Nanobody mutations against an HxlR family transcriptional regulator

Target, an HxlR family transcriptional regulator from Negativicutes: MIHFDGKTYDCPFDCFLAVLKGKWRTDLLLALSAHPCHFRELQRTLPGISAKVLTENLRILERNHLMERREQDVPSGMVEYRLSPEGKQLVQVMEQINQWVERCLG

Starting nanobody and first baseline, numbered sequentially: QVQLQESGGGLVQPGGSLRLSCIASGRTSSIFGMGWFRQVPGKERTFVSGINWGLGATYYVNSVKGRFTISRDRAKNTVYLQMNSLKPEDTAVYYCAAWLIDETDPYWGQGTQVTVSS

Computed backbone of the complex, before any changes:
């Protein structure tokens, strides 16, 4: 049994697809793979995302151990979001899939 | 553990160029990415440019696009930042950063001063 975001999956690949499903999830993971980001940086990088939707997606990633928050309080209130080791491994898989698609289907 | 050694900073006039280098040592086989940040006294460190270690994808903050170019040499475990058309606003301490695949927090170099002034 594999768990992601309150759901269970028998097939590991179905879970993988669920992790990447959604309008913003892959774009958010890729933005975080470039460098750790503050909230406003992510909003600028993901045009059209609302603060509510960005917050929701960040909570999903954090809750599922793909992303970690770092609270740096000088200046006060600055939160930095960083990929966890698990998140970085996921992005590496995504990049290999992109490379295969470009090479074989492009 | 990874150690980072920057070089290439200095004093230049507006419109000039500098090339920064950063050599990584230690657990270099685990590098996921490397990049450059900069810090002006009294302000937080901010992202300048980064490069994915495997596939070589590059990233830039908007204020340096078209002027700065990041590159890597994996055989030498080195990242470079070619800085052209420098402006006084680029004056800062530039820090090399590295992200390892198996750790959340980055490693930082000691910093190298870049000063753009008449």

All structures and effects here come from computer prediction, and none has been confirmed by experiment.

1. Is D102H, in the nanobody's CDR3, a favourable change for binding the target? Prediction: No, unfavourable, so the baseline stays. The aspartate only grazes target P85, and the histidine grazes P85 and Q89. The mutation removes a negative charge and adds a ring, but such faint contacts do not explain the setback.

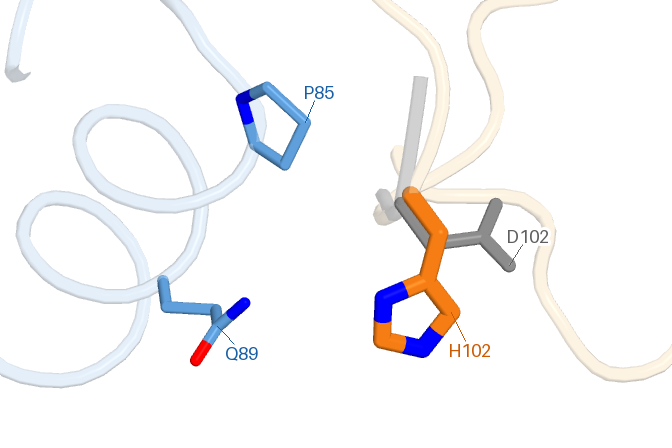
D102H beside target P85 and Q89, with the old side chain in gray, the new one in orange and target residues in blue. Only one of the repeated predictions is pictured each time, with dashes for its possible hydrogen bonds; the description keeps to bonds found in a majority of the models.

2. How would G54R, in CDR2, change the interaction with the target? Prediction: It would strengthen it, and G54R is carried forward. Glycine has no lasting contact with the target, while arginine reaches far enough to brush target Q92. A long, positive side chain may suit a helix that also bears the acidic E95, though the light contact alone explains little.

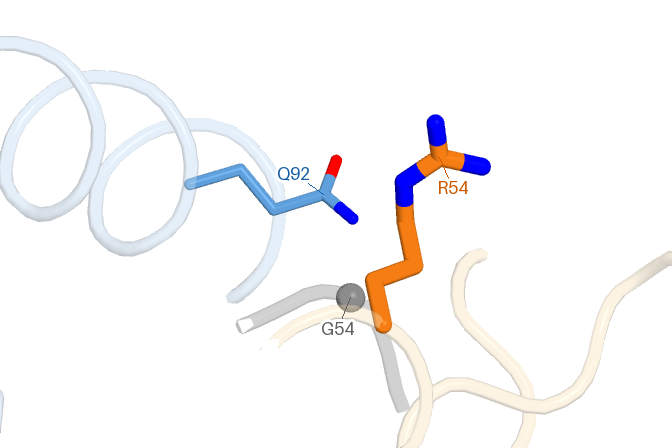
G54R with target Q92.

3. What is the net effect on binding when the baseline takes D105Y, in CDR3? Prediction: A large net loss. The aspartate forms salt bridges with R70 and R82 on the target's strands. With tyrosine, the nanobody cannot be placed reliably, probably because a neutral ring cannot balance the arginines' positive charge.

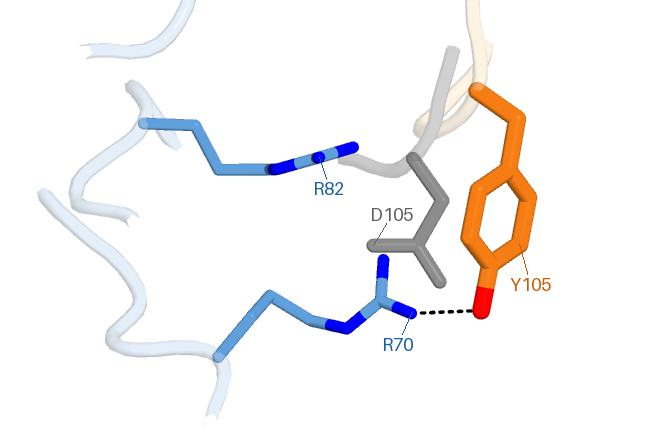
D105Y with target R70 and R82.

4. Is L55N, in CDR2, a favourable change for binding? Prediction: Yes, favourable, and L55N joins G54R in the baseline. Leucine rests against target E95, whereas asparagine only skims it, and nanobody framework residue E44 gains contact with target H38. A polar amide may be a better neighbour for a charged glutamate than a hydrophobic side chain is.

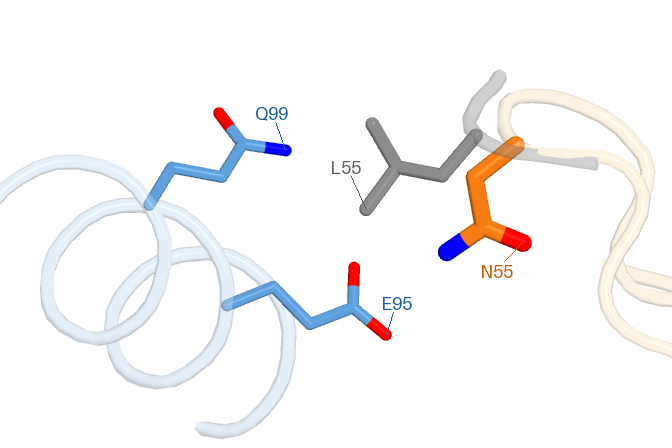
L55N with target E95 and Q99.

5. How would E103K, in CDR3, change the interaction? Prediction: It likely wouldn't change it, and the baseline stays. Glutamate and lysine both hydrogen-bond to target K88 through the backbone. That bond needs no particular side chain, which may be why reversing the charge matters so little.

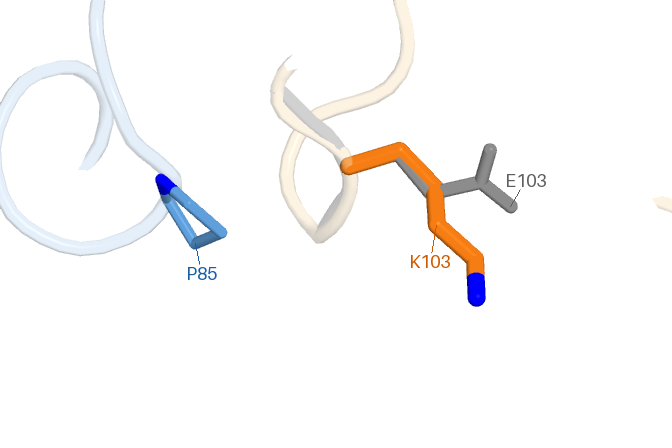
E103K with target P85.

6. What is the net effect on binding of T104D, in CDR3? Prediction: A large net loss. The threonine hydrogen-bonds to target E68 and nestles against E68, R82 and S84. The aspartate variant has no dependable binding pose. It replaces a neutral hydrogen-bond donor with a negative charge, which E68 probably repels.

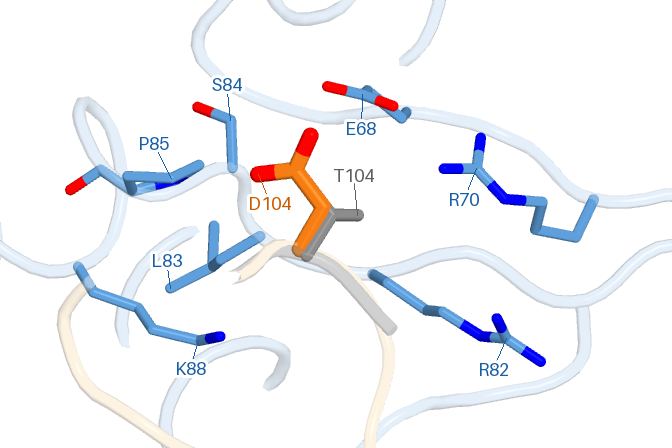
T104D overlaid on the baseline pose, among target residues including E68, R82 and S84.

7. Is D105A, in CDR3, a favourable change for binding? Prediction: No, strongly unfavourable. Alanine cannot form the aspartate's salt bridges with target R70 and R82, and the modelled complex becomes uncertain. Since a small side chain fares as poorly as tyrosine, missing charge is a likelier cause than crowding.

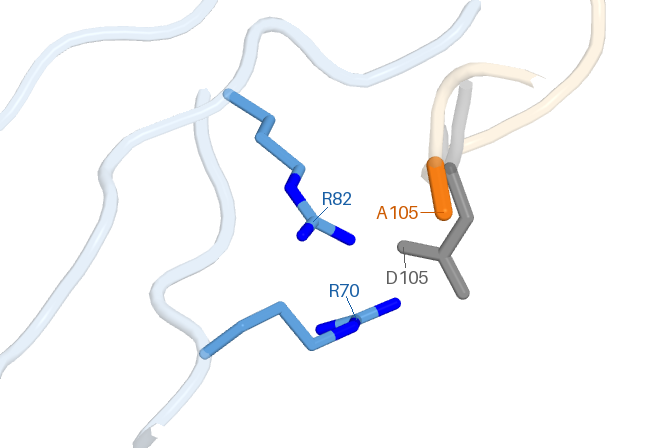
D105A overlaid on the baseline pose, with target R70 and R82.

8. How would F32A, in CDR1, change the interaction? Prediction: It would greatly weaken it. The phenylalanine lies against S33, K88 and Q92 on the target's helices. With alanine, no convincing pose emerges, suggesting that a methyl group cannot cover the surface that the ring spans.

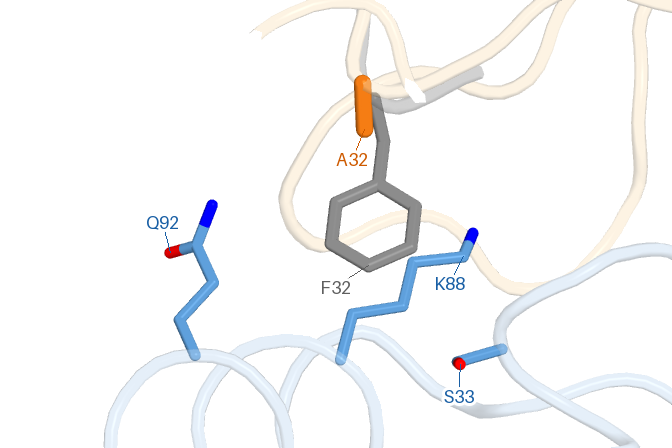
F32A overlaid on the baseline pose, with target S33, K88 and Q92.

9. What is the net effect on binding of W99D, in CDR3? Prediction: No appreciable net effect, so tryptophan stays. Its ring sits against target loop residues H35 and P36, while aspartate instead forms a salt bridge with target K88. Meanwhile, nanobody R54 loses the salt bridge it makes with target E95 in the baseline, and nanobody P106 loses contact with target R82. The new charge pairing may roughly offset these losses.

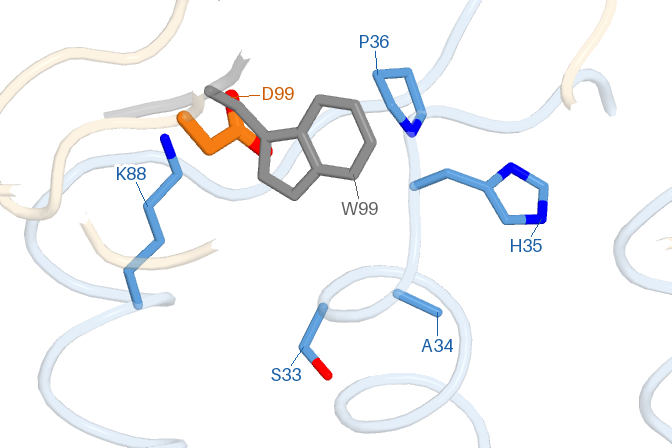
W99D with target residues including H35, P36 and K88.

10. Is T104M, in CDR3, a favourable change for binding? Prediction: No, unfavourable. Methionine keeps the threonine's contacts with target E68, R82 and S84 and adds L83, but gives up the hydrogen bond to E68. Nanobody N55 gains a hydrogen bond to target E95, while nanobody E44, R54 and P106 lose their links to target H38, E95 and R82, respectively. Extra packing seems a poor substitute for a compact hydroxyl-bearing side chain.

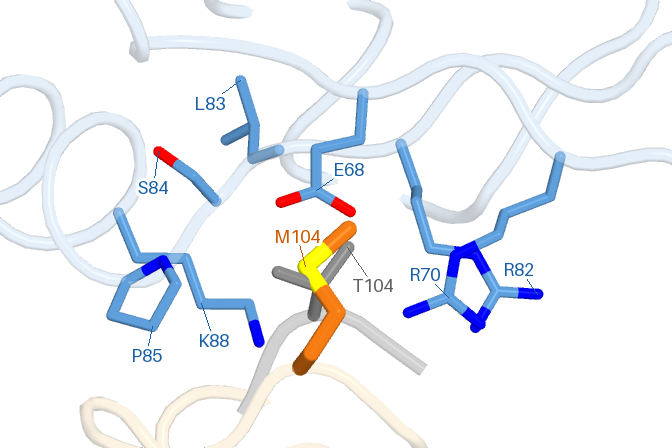
T104M among target E68, R82, L83, S84 and their neighbours.

11. How would I101Y, in CDR3, change the interaction? Prediction: It would greatly weaken it. Isoleucine fits against K88, Q89 and Q92 along a target helix. Tyrosine keeps only Q92, and nanobody F32 loses its own contact with that residue. The larger, flat ring probably fits poorly where the branched side chain sits, disturbing nearby packing too.

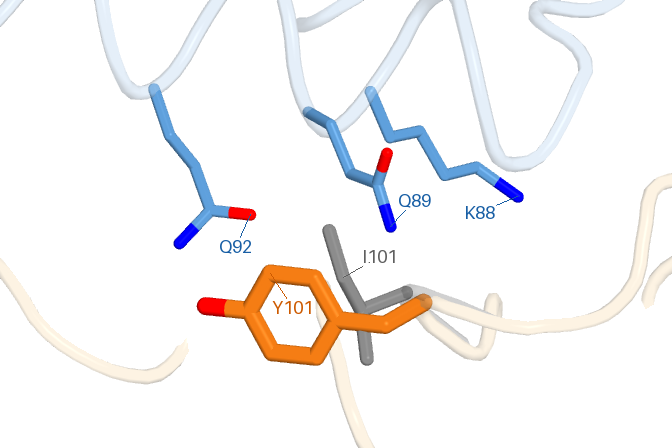
I101Y with target K88, Q89 and Q92.

12. What is the net effect on binding of P106W, in CDR3? Prediction: A net loss. Proline leans on target R82, whereas tryptophan lies against target H35 and P36, and nanobody W99 loses contact with P36. Nanobody N55 gains a hydrogen bond to target E95, but nanobody R54 loses its salt bridge there and E44 parts from target H38. The tryptophans may compete for space, and removing proline may loosen the loop.

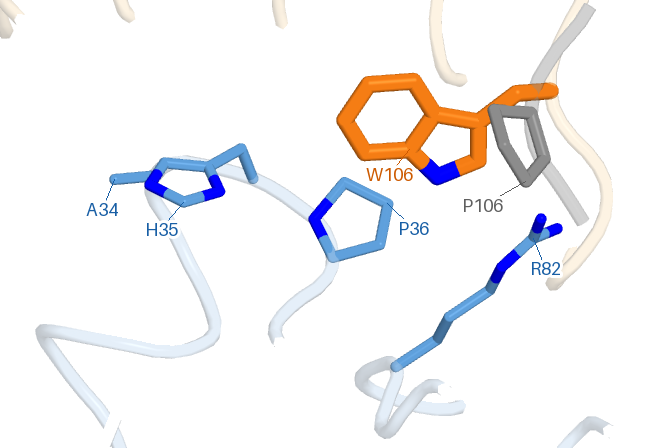
P106W with target A34, H35, P36 and R82.

13. Is N52D, in CDR2, a favourable change for binding? Prediction: No, strongly unfavourable. The asparagine only lightly touches target E95 in this baseline, yet the aspartate variant has no reliable pose. The side chains are nearly the same shape, so repulsion between the new negative charge and E95 is a plausible cause.

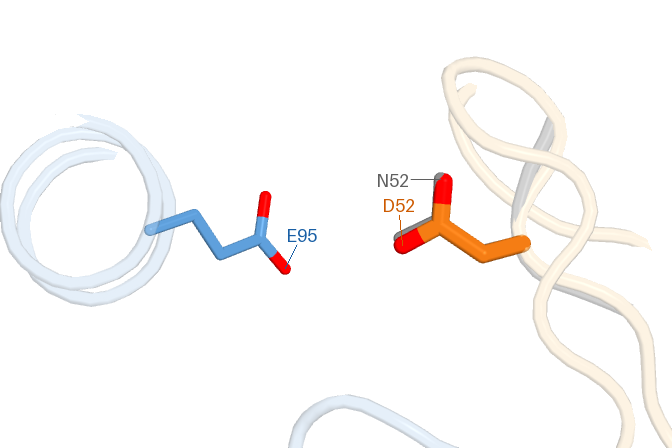
N52D overlaid on the baseline pose, with target E95.

14. How would T104R, in CDR3, change the interaction? Prediction: It would greatly weaken it. Arginine replaces threonine's hydrogen bond to target E68 with a salt bridge, and makes a backbone hydrogen bond to R82. It packs against E68 and P85, but no longer against R82 or S84. Nanobody F32 gains contact with target V91, while nanobody E44, R54 and P106 lose their links to target H38, E95 and R82. Even with a complementary charge, a long side chain seems to unsettle this site.

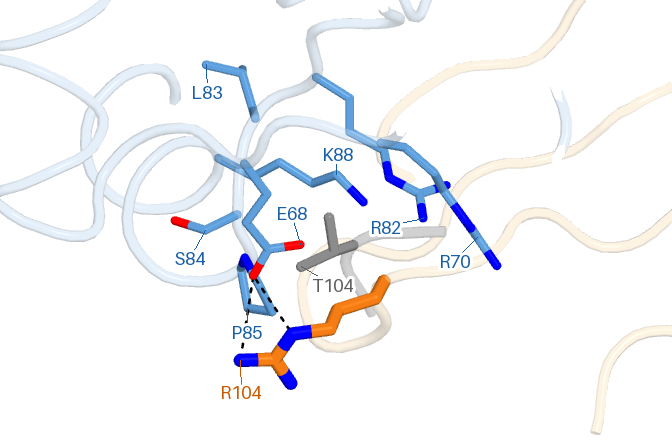
T104R among target residues including E68, R82, S84 and P85.

15. What is the net effect on binding of D105S, in CDR3? Prediction: A large net loss. Serine can hydrogen-bond but cannot reproduce the aspartate's salt bridges with target R70 and R82, and the nanobody's placement becomes uncertain. Together with tyrosine and alanine, this suggests that the arginines need a negatively charged partner.

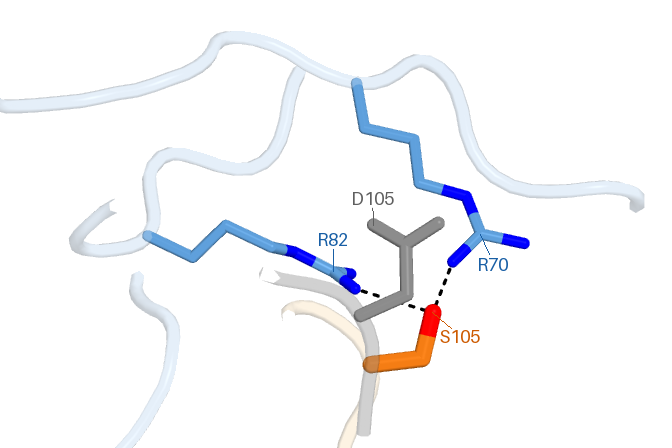
D105S with target R70 and R82.

16. Is E103F, in CDR3, a favourable change for binding? Prediction: Neutral, neither favourable nor harmful, so glutamate stays. The backbone hydrogen bond to target K88 persists, although nanobody R54 loses its salt bridge with target E95. As with lysine, the position appears to contribute mainly through its backbone.

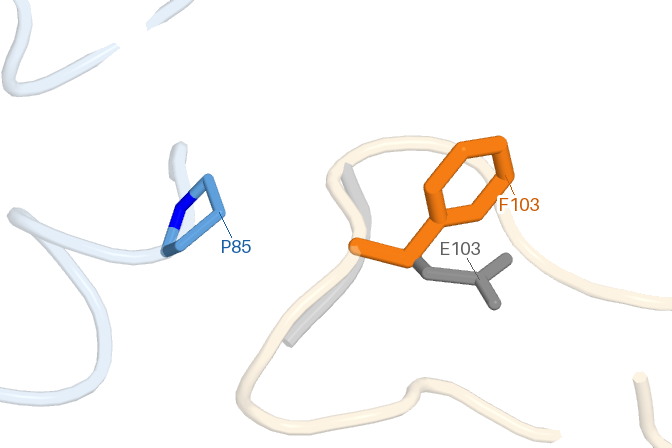
E103F with target P85.

17. How would W99Y, in CDR3, change the interaction? Prediction: It would strengthen it, and W99Y is carried forward. Tyrosine keeps tryptophan's contacts with target H35 and P36. Nanobody R54 trades its salt bridge with target E95 for a hydrogen bond to Q92, and nanobody E44 stops packing against target H38. The smaller ring may sit more comfortably, but the contacts do not clearly account for the gain.

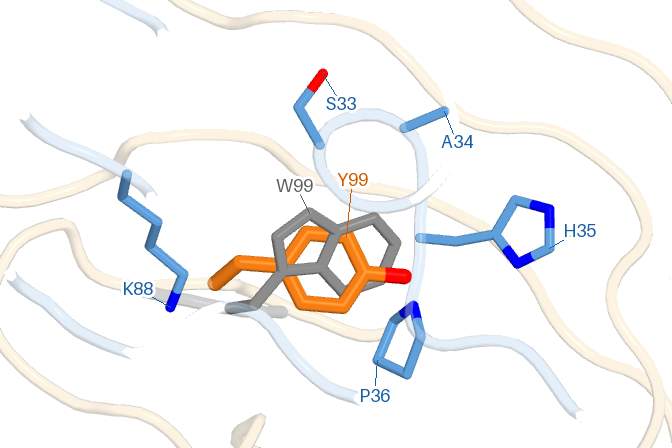
W99Y with target residues including H35 and P36.

18. What is the net effect on binding of F32L, in CDR1? Prediction: A large net loss. Of phenylalanine's target partners S33, K88 and Q92, leucine keeps only K88. Nanobody N52 loses a hydrogen bond to target E95, and nanobody R54 loses its hold on Q92. In the framework, E44 gains packing with target H38 and M78, and R45 a backbone hydrogen bond to target Q72. The nanobody appears to shift, suggesting that leucine, like alanine, cannot replace the broad ring.

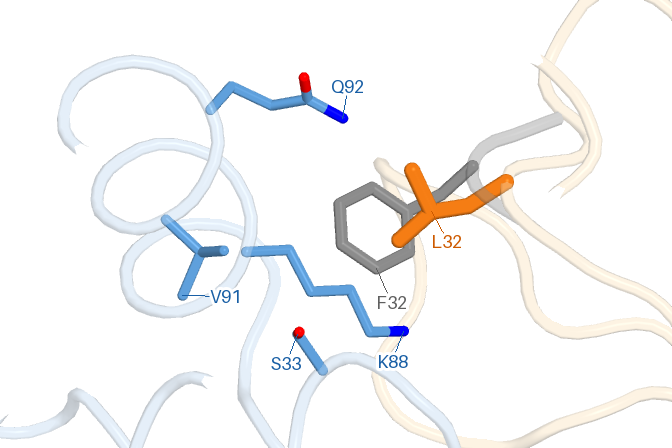
F32L with target S33, K88, V91 and Q92.

The best design carries G54R, L55N and W99Y. It has a confidently modelled interface and is predicted to bind far better than the start.

Final nanobody: QVQLQESGGGLVQPGGSLRLSCIASGRTSSIFGMGWFRQVPGKERTFVSGINWRNGATYYVNSVKGRFTISRDRAKNTVYLQMNSLKPEDTAVYYCAAYLIDETDPYWGQGTQVTVSS

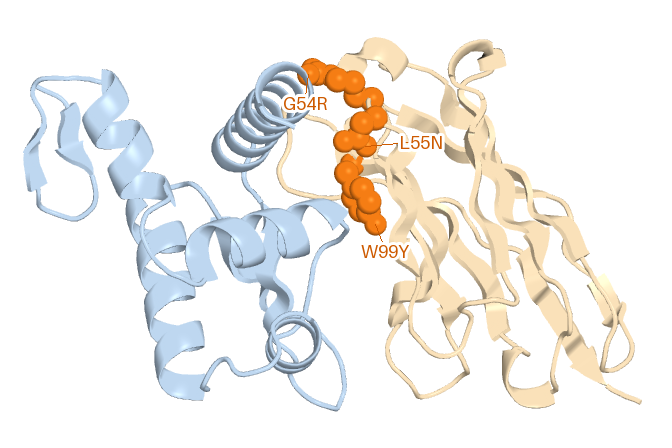
The final complex, with the target in pale blue, the nanobody in pale orange and the side chains that differ from the start as orange spheres.

Against the target's strands, the predictions favour nanobody D105 pairing its negative charge with R70 and R82, the compact T104 hydrogen-bonding to E68, and P106 resting on R82. Against the target's helices, they favour the aromatic F32 spanning S33, K88 and Q92, and the branched I101 along K88, Q89 and Q92. Target K88 also takes backbone hydrogen bonds from nanobody L100 and E103, and the side chain at 103 appears free to vary.

Near target Q92 and E95, the predictions favour a polar CDR2, with arginine at 54 and asparagines at 52 and 55. At target H35 and P36, tyrosine does best of the residues tried at nanobody position 99, though a ring is not essential there. Nanobody E44, F47 and Y59 complete this side of the modelled interface, touching target H38, H35 and A34.

The changes to avoid, according to the predictions, are removing the charge at nanobody position 105, putting an acid at 52 or 104, lengthening 104, shrinking 32, and introducing bulky rings at 101, 102 or 106.